Design review of a minibinder against TrmO

The target was the tRNA (N6-threonylcarbamoyladenosine(37)-N6)-methyltransferase TrmO from Thermotogota.

Target sequence: MNIQYKPIGIVHSPYVEKSQAPRQGVLNEKHEFVIEVFQDFSEGLDGIEQYDYLIVLCHFHQSQFKGLKIFPHGSSEKRGVFATRSPNHPNPIAFSVAKLIRREGNSLIVKCMDAINGTPVLDIKPYIPSLDSKP

Starting binder: MSEAERRRWRREYAWIFRFLAFARREMLKGDPEKYRELRREAVRLIKKGVEPADAWDELLRALRR

Backbone model:
């Protein structure tokens, strides 16, 4: 079995290198990002503007997998990678809940991302609080 | 500003102009006056030494207008 995905778009970001990316999510609220959705997928954006938040799945194209257990920040105990949001995963998929500010054609202007410039977008889904937010 | 710092800023700002070219084609529908305005603003921010991420924010705000 061979699993392959195609990018549906690219993130335009003020961060061109990982060292410039926000160390914490609080910086995501300040900067806007542009999600370019490729023309071939443009019809998939119909209706997207009714949502305040989007789930954006990206490829960590610069990630290097180092094993299934890591030390979380400041911990002396290892944790399995699936109990973390570390890029250190067998399939390096970034999960962001992005605030949709506006749509301009095939471009989505969003906040609350920390992707570097050129990050491939794999998929976009609406964030639905009644489904996605669990107490 | 050091020579190394100037080289860093040139590298980091070049992508802004590439983004503006993309925006001209895809978001502004080729509006040449709006594109020129944004390009002038980008040059102004760079000459003032505004950090790349802050300059990005200013340009996105201007793009909304």
């Amino acid at each position: 079995m061979n699993i392959q995905y195609k990018p549906i778009g690219i993130v335009h970001s003020p961060y061109v290198e990982k060292s410039q990316a926000p160390r914490q999510g609080v910086l995501n609220e300040k900067h806007e990002f542009v999600i370019e959705v490729f023309q071939d997928f443009s019809e998939g954006l119909d209706g997207i503007e009714q949502y305040d938040y989007l789930i954006v799945l990206c490829h960590f194209h610069q990630s290097q997998f180092k094993g299934l257990k890591i030390f979380p920040h400041g911990s002396s105990e290892k944790r399995g990678v699936f109990a973390t949001r570390s890029p250190n995963h067998p399939n390096p998929i970034a999960f962001s809940v992005a605030k949709l500010i506006r749509r301009e054609g095939n471009s989505l202007i969003v906040k609350c991302m920390d992707a570097i410039n050129g990050t491939p977008v794999l998929d976009i889904k609406p964030y639905i609080p009644s489904l996605d937010s669990k107490p | 500003m050091s020579e190394a710092e100037r080289r860093r800023w040139r590298r980091e700002y070049a992508w802004i102009f590439r983004f503006l070219a993309f925006a001209r084609r895809e978001m502004l529908k080729g509006d040449p006056e709006k594109y020129r305005e944004l390009r002038r603003e980008a040059v102004r921010l760079i000459k003032k030494g505004v950090e790349p991420a802050d300059a990005w924010d200013e340009l996105l705000r201007a793009l909304r207008r």

All structures and binding outcomes here were computed rather than measured.

The first design combined Phe22Ala and Arg64Leu. On the binder's first helix, Phe22 had rested against target His12 and Glu36; on its third, Arg64 lay against the like-charged target Arg102. Per the model, the pair probably left recognition intact, and the start remained the running best. Ala22 lost its contacts, while Leu64 hydrogen-bonded through the backbone to target Arg102 and reached Glu104 and Ile109, perhaps offsetting that loss.

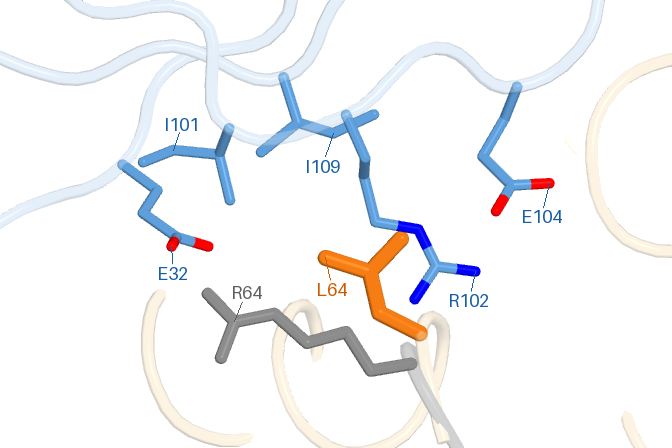
Arg64Leu near target Arg102, Glu104 and Ile109, with the old side chain gray, the new one orange and target residues blue. The close-ups each come from a single predicted structure, whose polar contacts are dashed; the discussion ignores those that don't recur across predictions.

Next came Glu26Gly, at a position without steady target contact, and Arg64Glu, opposite target Arg102. The complex was expected to be about as strong, so neither was kept. Glu64 formed a salt bridge with that arginine, suggesting that fixing the charge mismatch was worth little, or that glycine's cost to the helix cancelled it.

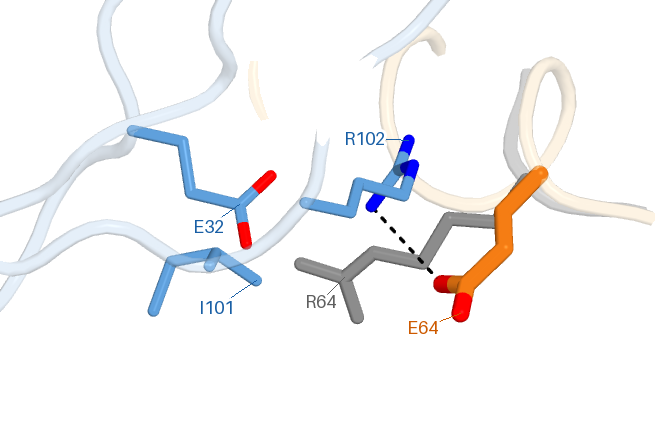
Arg64Glu beside target Glu32, Ile101 and Arg102.

Asp54His and Trp56Phe both altered the third helix. Asp54 had grazed target Lys30 and His31, while Trp56 covered target His12, Ser13, Pro14 and Val34 and hydrogen-bonded to the Glu32 backbone. With these swaps, the binder was predicted to be weaker. It had no reliable placement, plausibly because phenylalanine is smaller and lacks the indole's hydrogen-bond donor.

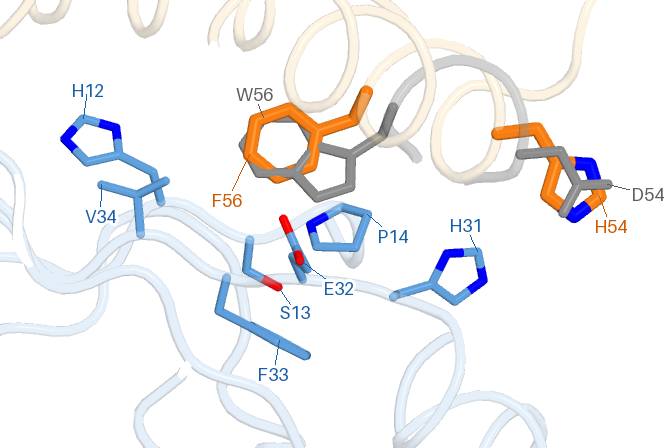
Trp56Phe and Asp54His near target His12, Pro14, His31 and Glu32.

Trp56Arg replaced the same ring, alongside Leu60Met, where leucine had touched target Glu32. Per the model, this probably impaired recognition. Again no dependable pose emerged. A flexible, charged arginine likely could not replace the broad indole surface, though the partner swap was not tested apart.

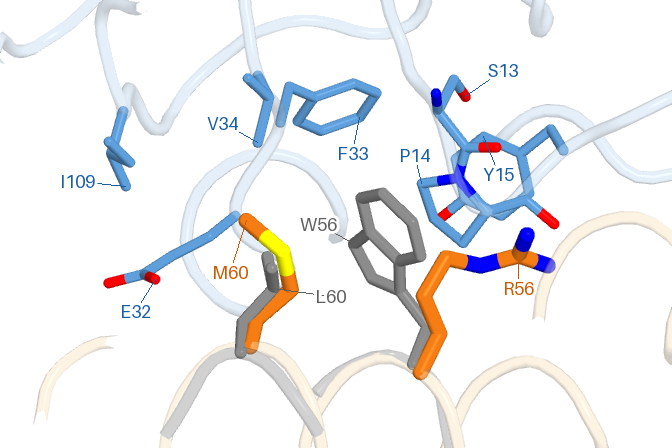
Trp56Arg and Leu60Met, laid onto the earlier pose, near target Pro14, Glu32 and Val34.

Met27Phe changed a first-helix residue touching target Glu104, and Val43Arg a second-helix residue with no steady contact. The pair was expected to strengthen the complex and became the running best. Phe27 added target Ser107, and Arg43 stayed out of the interface. Elsewhere, binder Arg11 gained a salt bridge to target Glu17, and binder Glu12 met target Val16. The ring may have covered the target's strands better, but the credit was shared.

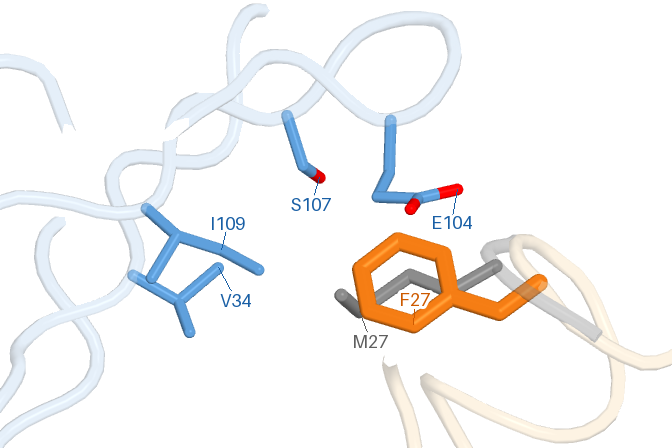
Met27Phe beside target Glu104, Ser107 and Ile109.

Glu12Gln and Phe22Ile followed. Binder Glu12 had touched target Val16 and hydrogen-bonded to Gln20, and Phe22 still lay on target His12 and Glu36. Swapping them gave a weaker predicted binder, with no trustworthy pose. Beta-branched isoleucine may have suited the helix poorly; losing the ring alone seemed insufficient, since alanine had been tolerated.

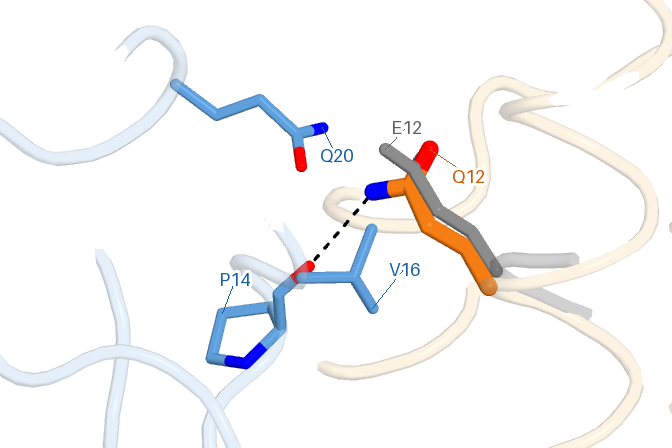
Glu12Gln near target Pro14, Val16 and Gln20.

Another design paired Trp15Tyr with Arg64Ser. First-helix Trp15 had contacted target Val16 and Asn117, and Arg64 by then had a salt bridge to target Glu32. Per the model, recognition was probably much impaired. The binder could not be placed with confidence. Position 64 had accepted other residues, casting some suspicion on tyrosine, but the contacts offered no explanation.

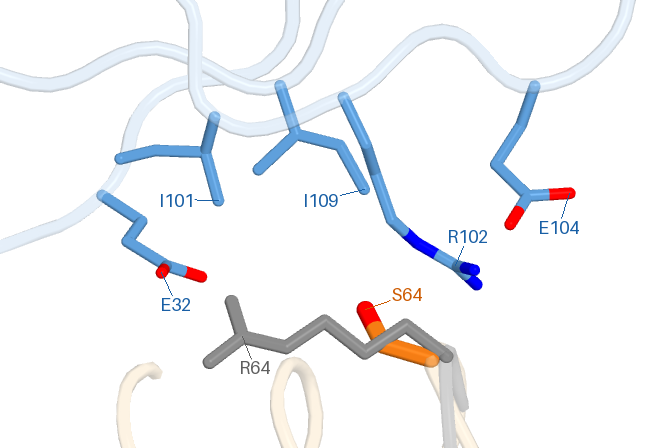
Arg64Ser, laid onto the earlier pose, near target Glu32 and Arg102.

Trp15Ala removed the ring from target Val16 and Asn117, while Glu26Ala replaced a residue with no steady contact. This design was expected to strengthen the complex greatly and became the running best. Ala15 only brushed the target's loops, and Ala26 skimmed target Ser107. Binder Arg8 took over the hydrogen bond to target Gln20 from Glu12. Less bulk may have let the helix seat better, and both alanines could have stabilized it.

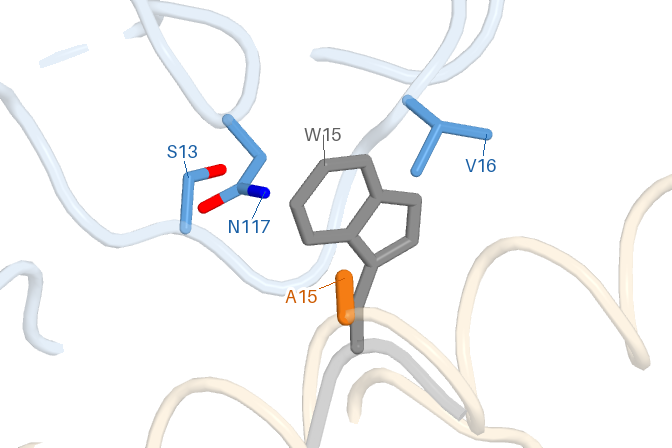
Trp15Ala near target Ser13, Val16 and Asn117.

Arg8Ala and Ala15His then changed the arginine on target Gln20 and the alanine near target Ser13, Val16 and Asn117. With them in, the binder came out weaker in prediction. His15 touched target Val16 and hydrogen-bonded to the Pro14 backbone, but Ala8 made no steady contact, and the salt bridge from binder Arg11 to target Glu17 vanished. The lost arginine contacts probably outweighed the new bond.

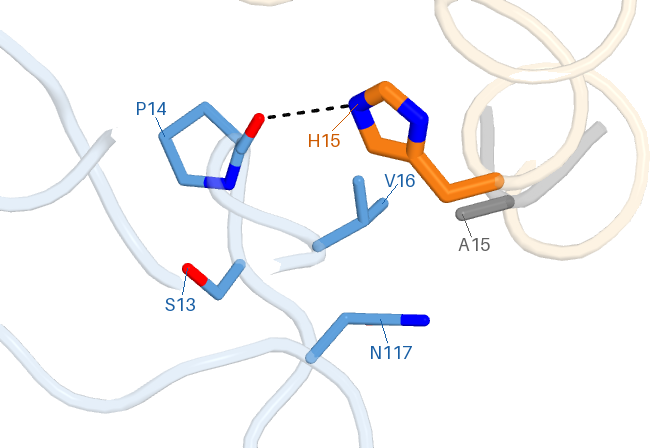
Ala15His near target Pro14, Val16 and Asn117.

Phe19His and Phe27Lys replaced first-helix rings, the former lying on target His12 and Val34, the latter on target Glu104, Ser107 and Ile109. Per the model, they probably impaired recognition severely. No convincing pose remained. Polar replacements likely suited the nonpolar valine and isoleucine poorly, even with a glutamate near the lysine.

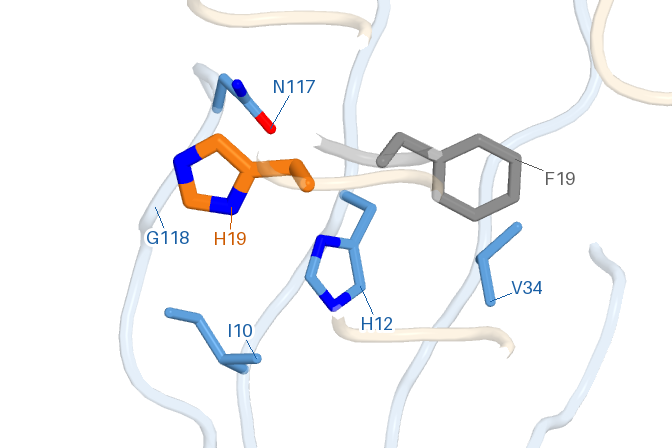
Phe19His near target Ile10, His12 and Val34.

Glu12Asp shortened a residue touching target Val16, and Phe22His changed the ring on target His12 and Glu36. The pair was expected to weaken the complex. Asp12 hydrogen-bonded to target Gln20 and His22 to target Glu36, but binder Arg8 lost its hold on Gln20. The new bonds may not have repaid the cost of stripping water from polar groups.

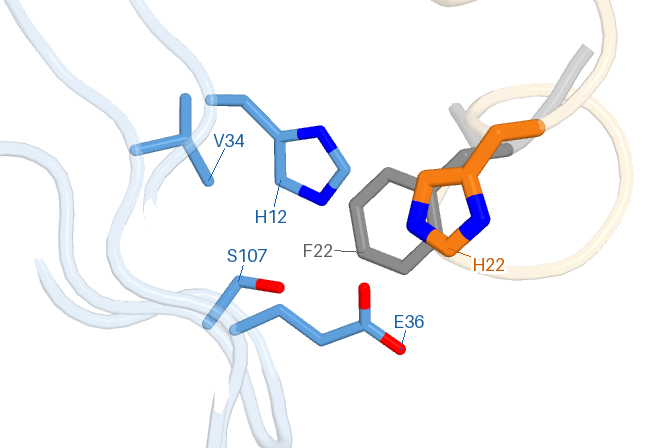
Phe22His near target His12, Val34 and Glu36.

Arg18Lys altered a first-helix residue grazing target Asn117, and Phe19Tyr the ring on target His12 and Val34. These swaps produced a weaker predicted binder. Lys18 had no steady contact, and Tyr19 kept the same partners, while binder Phe27 lost target Ser107 and binder Leu60 lost target Glu32. The hydroxyl may have disturbed a close fit.

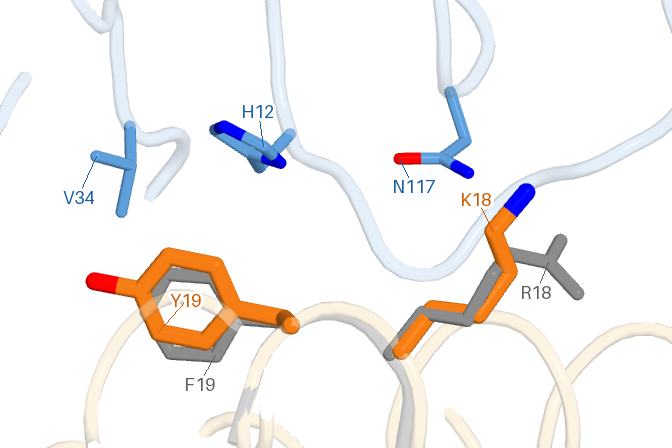
Phe19Tyr and Arg18Lys near target His12, Val34 and Asn117.

Arg18Glu and Leu60Met came next, replacing the arginine near target Asn117 and the leucine on target Glu32. Per the model, they probably enhanced recognition, and this became the running best. Glu18 made no steady contact, while Met60 reached target Val34 and Ile109. The flexible methionine plausibly suited that nonpolar patch, although glutamate might also have helped the arginine-rich helix.

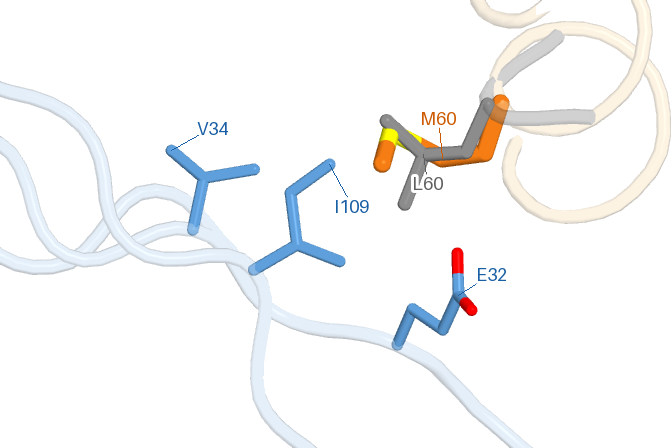
Leu60Met near target Glu32, Val34 and Ile109.

Phe22Tyr modified the ring on target His12 and Glu36, and Lys47Arg a second-helix residue without steady contact. The complex was expected to be essentially unchanged, and the running best stood. Tyr22 kept its partners and hydrogen-bonded to target Ser107, while binder Asp54 lost a salt bridge to target Lys30. There seemed to be room for the hydroxyl, but no net reward.

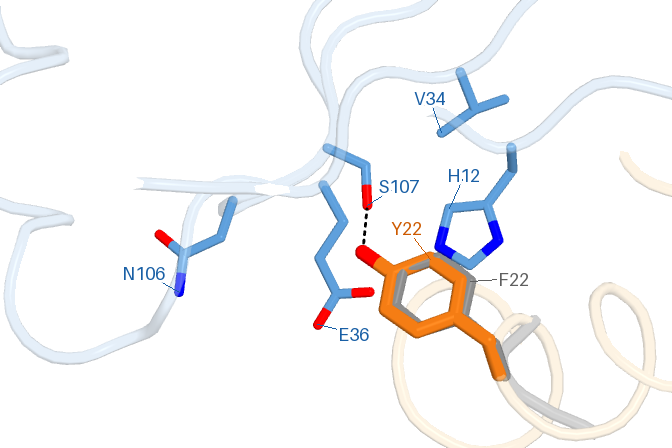
Phe22Tyr near target His12, Glu36 and Ser107.

Glu12Ser and Asp54Glu changed the residues on target Val16 and Lys30, respectively. The resulting binder was predicted to bind much like the running best and was not kept. Ser12 hydrogen-bonded to target Gln20 and the Pro14 backbone, and Glu54 preserved the salt bridge. Either acid apparently could reach the lysine.

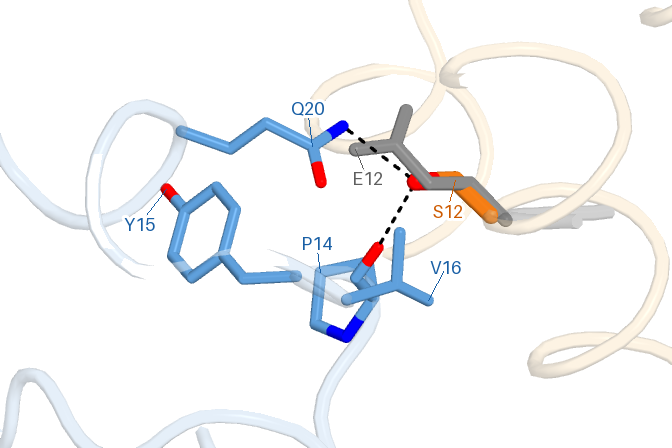
Glu12Ser near target Pro14, Val16 and Gln20.

Glu12Ala trimmed the residue on target Val16, while Met60Leu reverted the one on target Val34 and Ile109. Per the model, recognition probably stayed intact, and the running best held. Ala12 still touched target Val16, and Leu60 contacted target Glu32 and Val34. This suggested that neither the acid nor the methionine was essential, and that Arg18Glu may have contributed to the earlier gain.

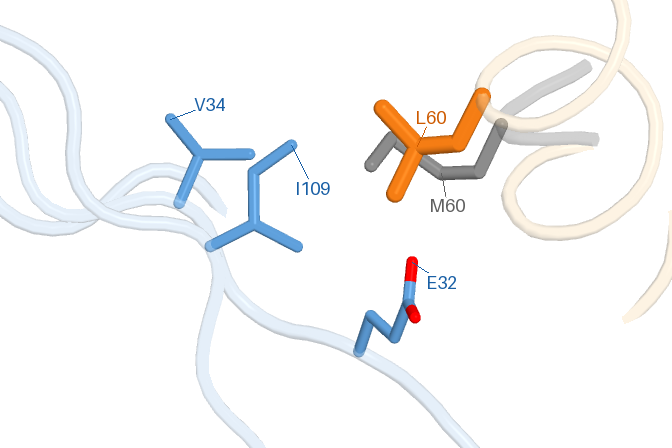
Met60Leu near target Glu32, Val34 and Ile109.

Glu12Tyr and Ala53Glu enlarged the residue on target Val16 and a third-helix residue on target Tyr15. They were expected to weaken the complex greatly. Tyr12 added a hydrogen bond to target Gln20 and Glu53 reached target His31, but binder Ala15 lost target Asn117 and the salt bridge to target Lys30 broke. Added bulk at either site may have pushed the helices off the loops.

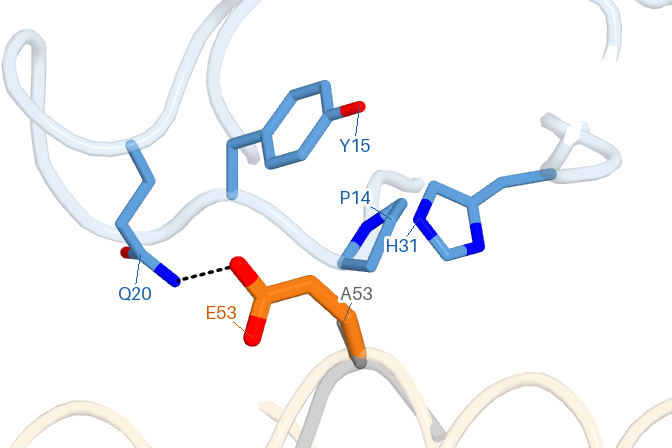
Ala53Glu near target Pro14, Tyr15 and His31.

The best design overall carried Trp15Ala, Arg18Glu, Glu26Ala, Met27Phe, Val43Arg and Leu60Met. It was predicted to bind far better than the start, with a confidently modelled interface.

Final binder: MSEAERRRWRREYAAIFEFLAFARRAFLKGDPEKYRELRREARRLIKKGVEPADAWDELMRALRR

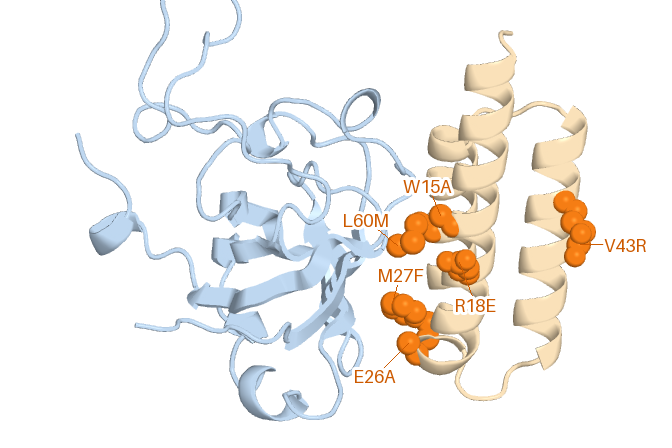
The final complex, with the target pale blue, the binder pale orange and side chains differing from the start as orange spheres.

Because swaps came in pairs, the preferences at single positions remained inferences. The predictions favored a core of binder Trp56 against target His12, Ser13, Pro14 and the Glu32 backbone, Phe19 on target His12 and Val34, and Phe27 on target Glu104, Ser107 and Ile109. Methionine or leucine suited position 60, and phenylalanine or tyrosine position 22. Around the edge, the favored design used Arg8 and Arg11 for target Gln20 and Glu17, an acid at 54 for target Lys30, and Asp57, never varied, for target His31. Alanine was favored at binder positions 15, 26 and 53, and glutamate at 18, while 12 accepted glutamate, serine or alanine and 64 showed no clear charge preference. The predictions argued against replacing Trp56, putting polar residues at 19 or 27, and adding bulk against the target's Pro14 to Val16 loop, even where it brought a new hydrogen bond.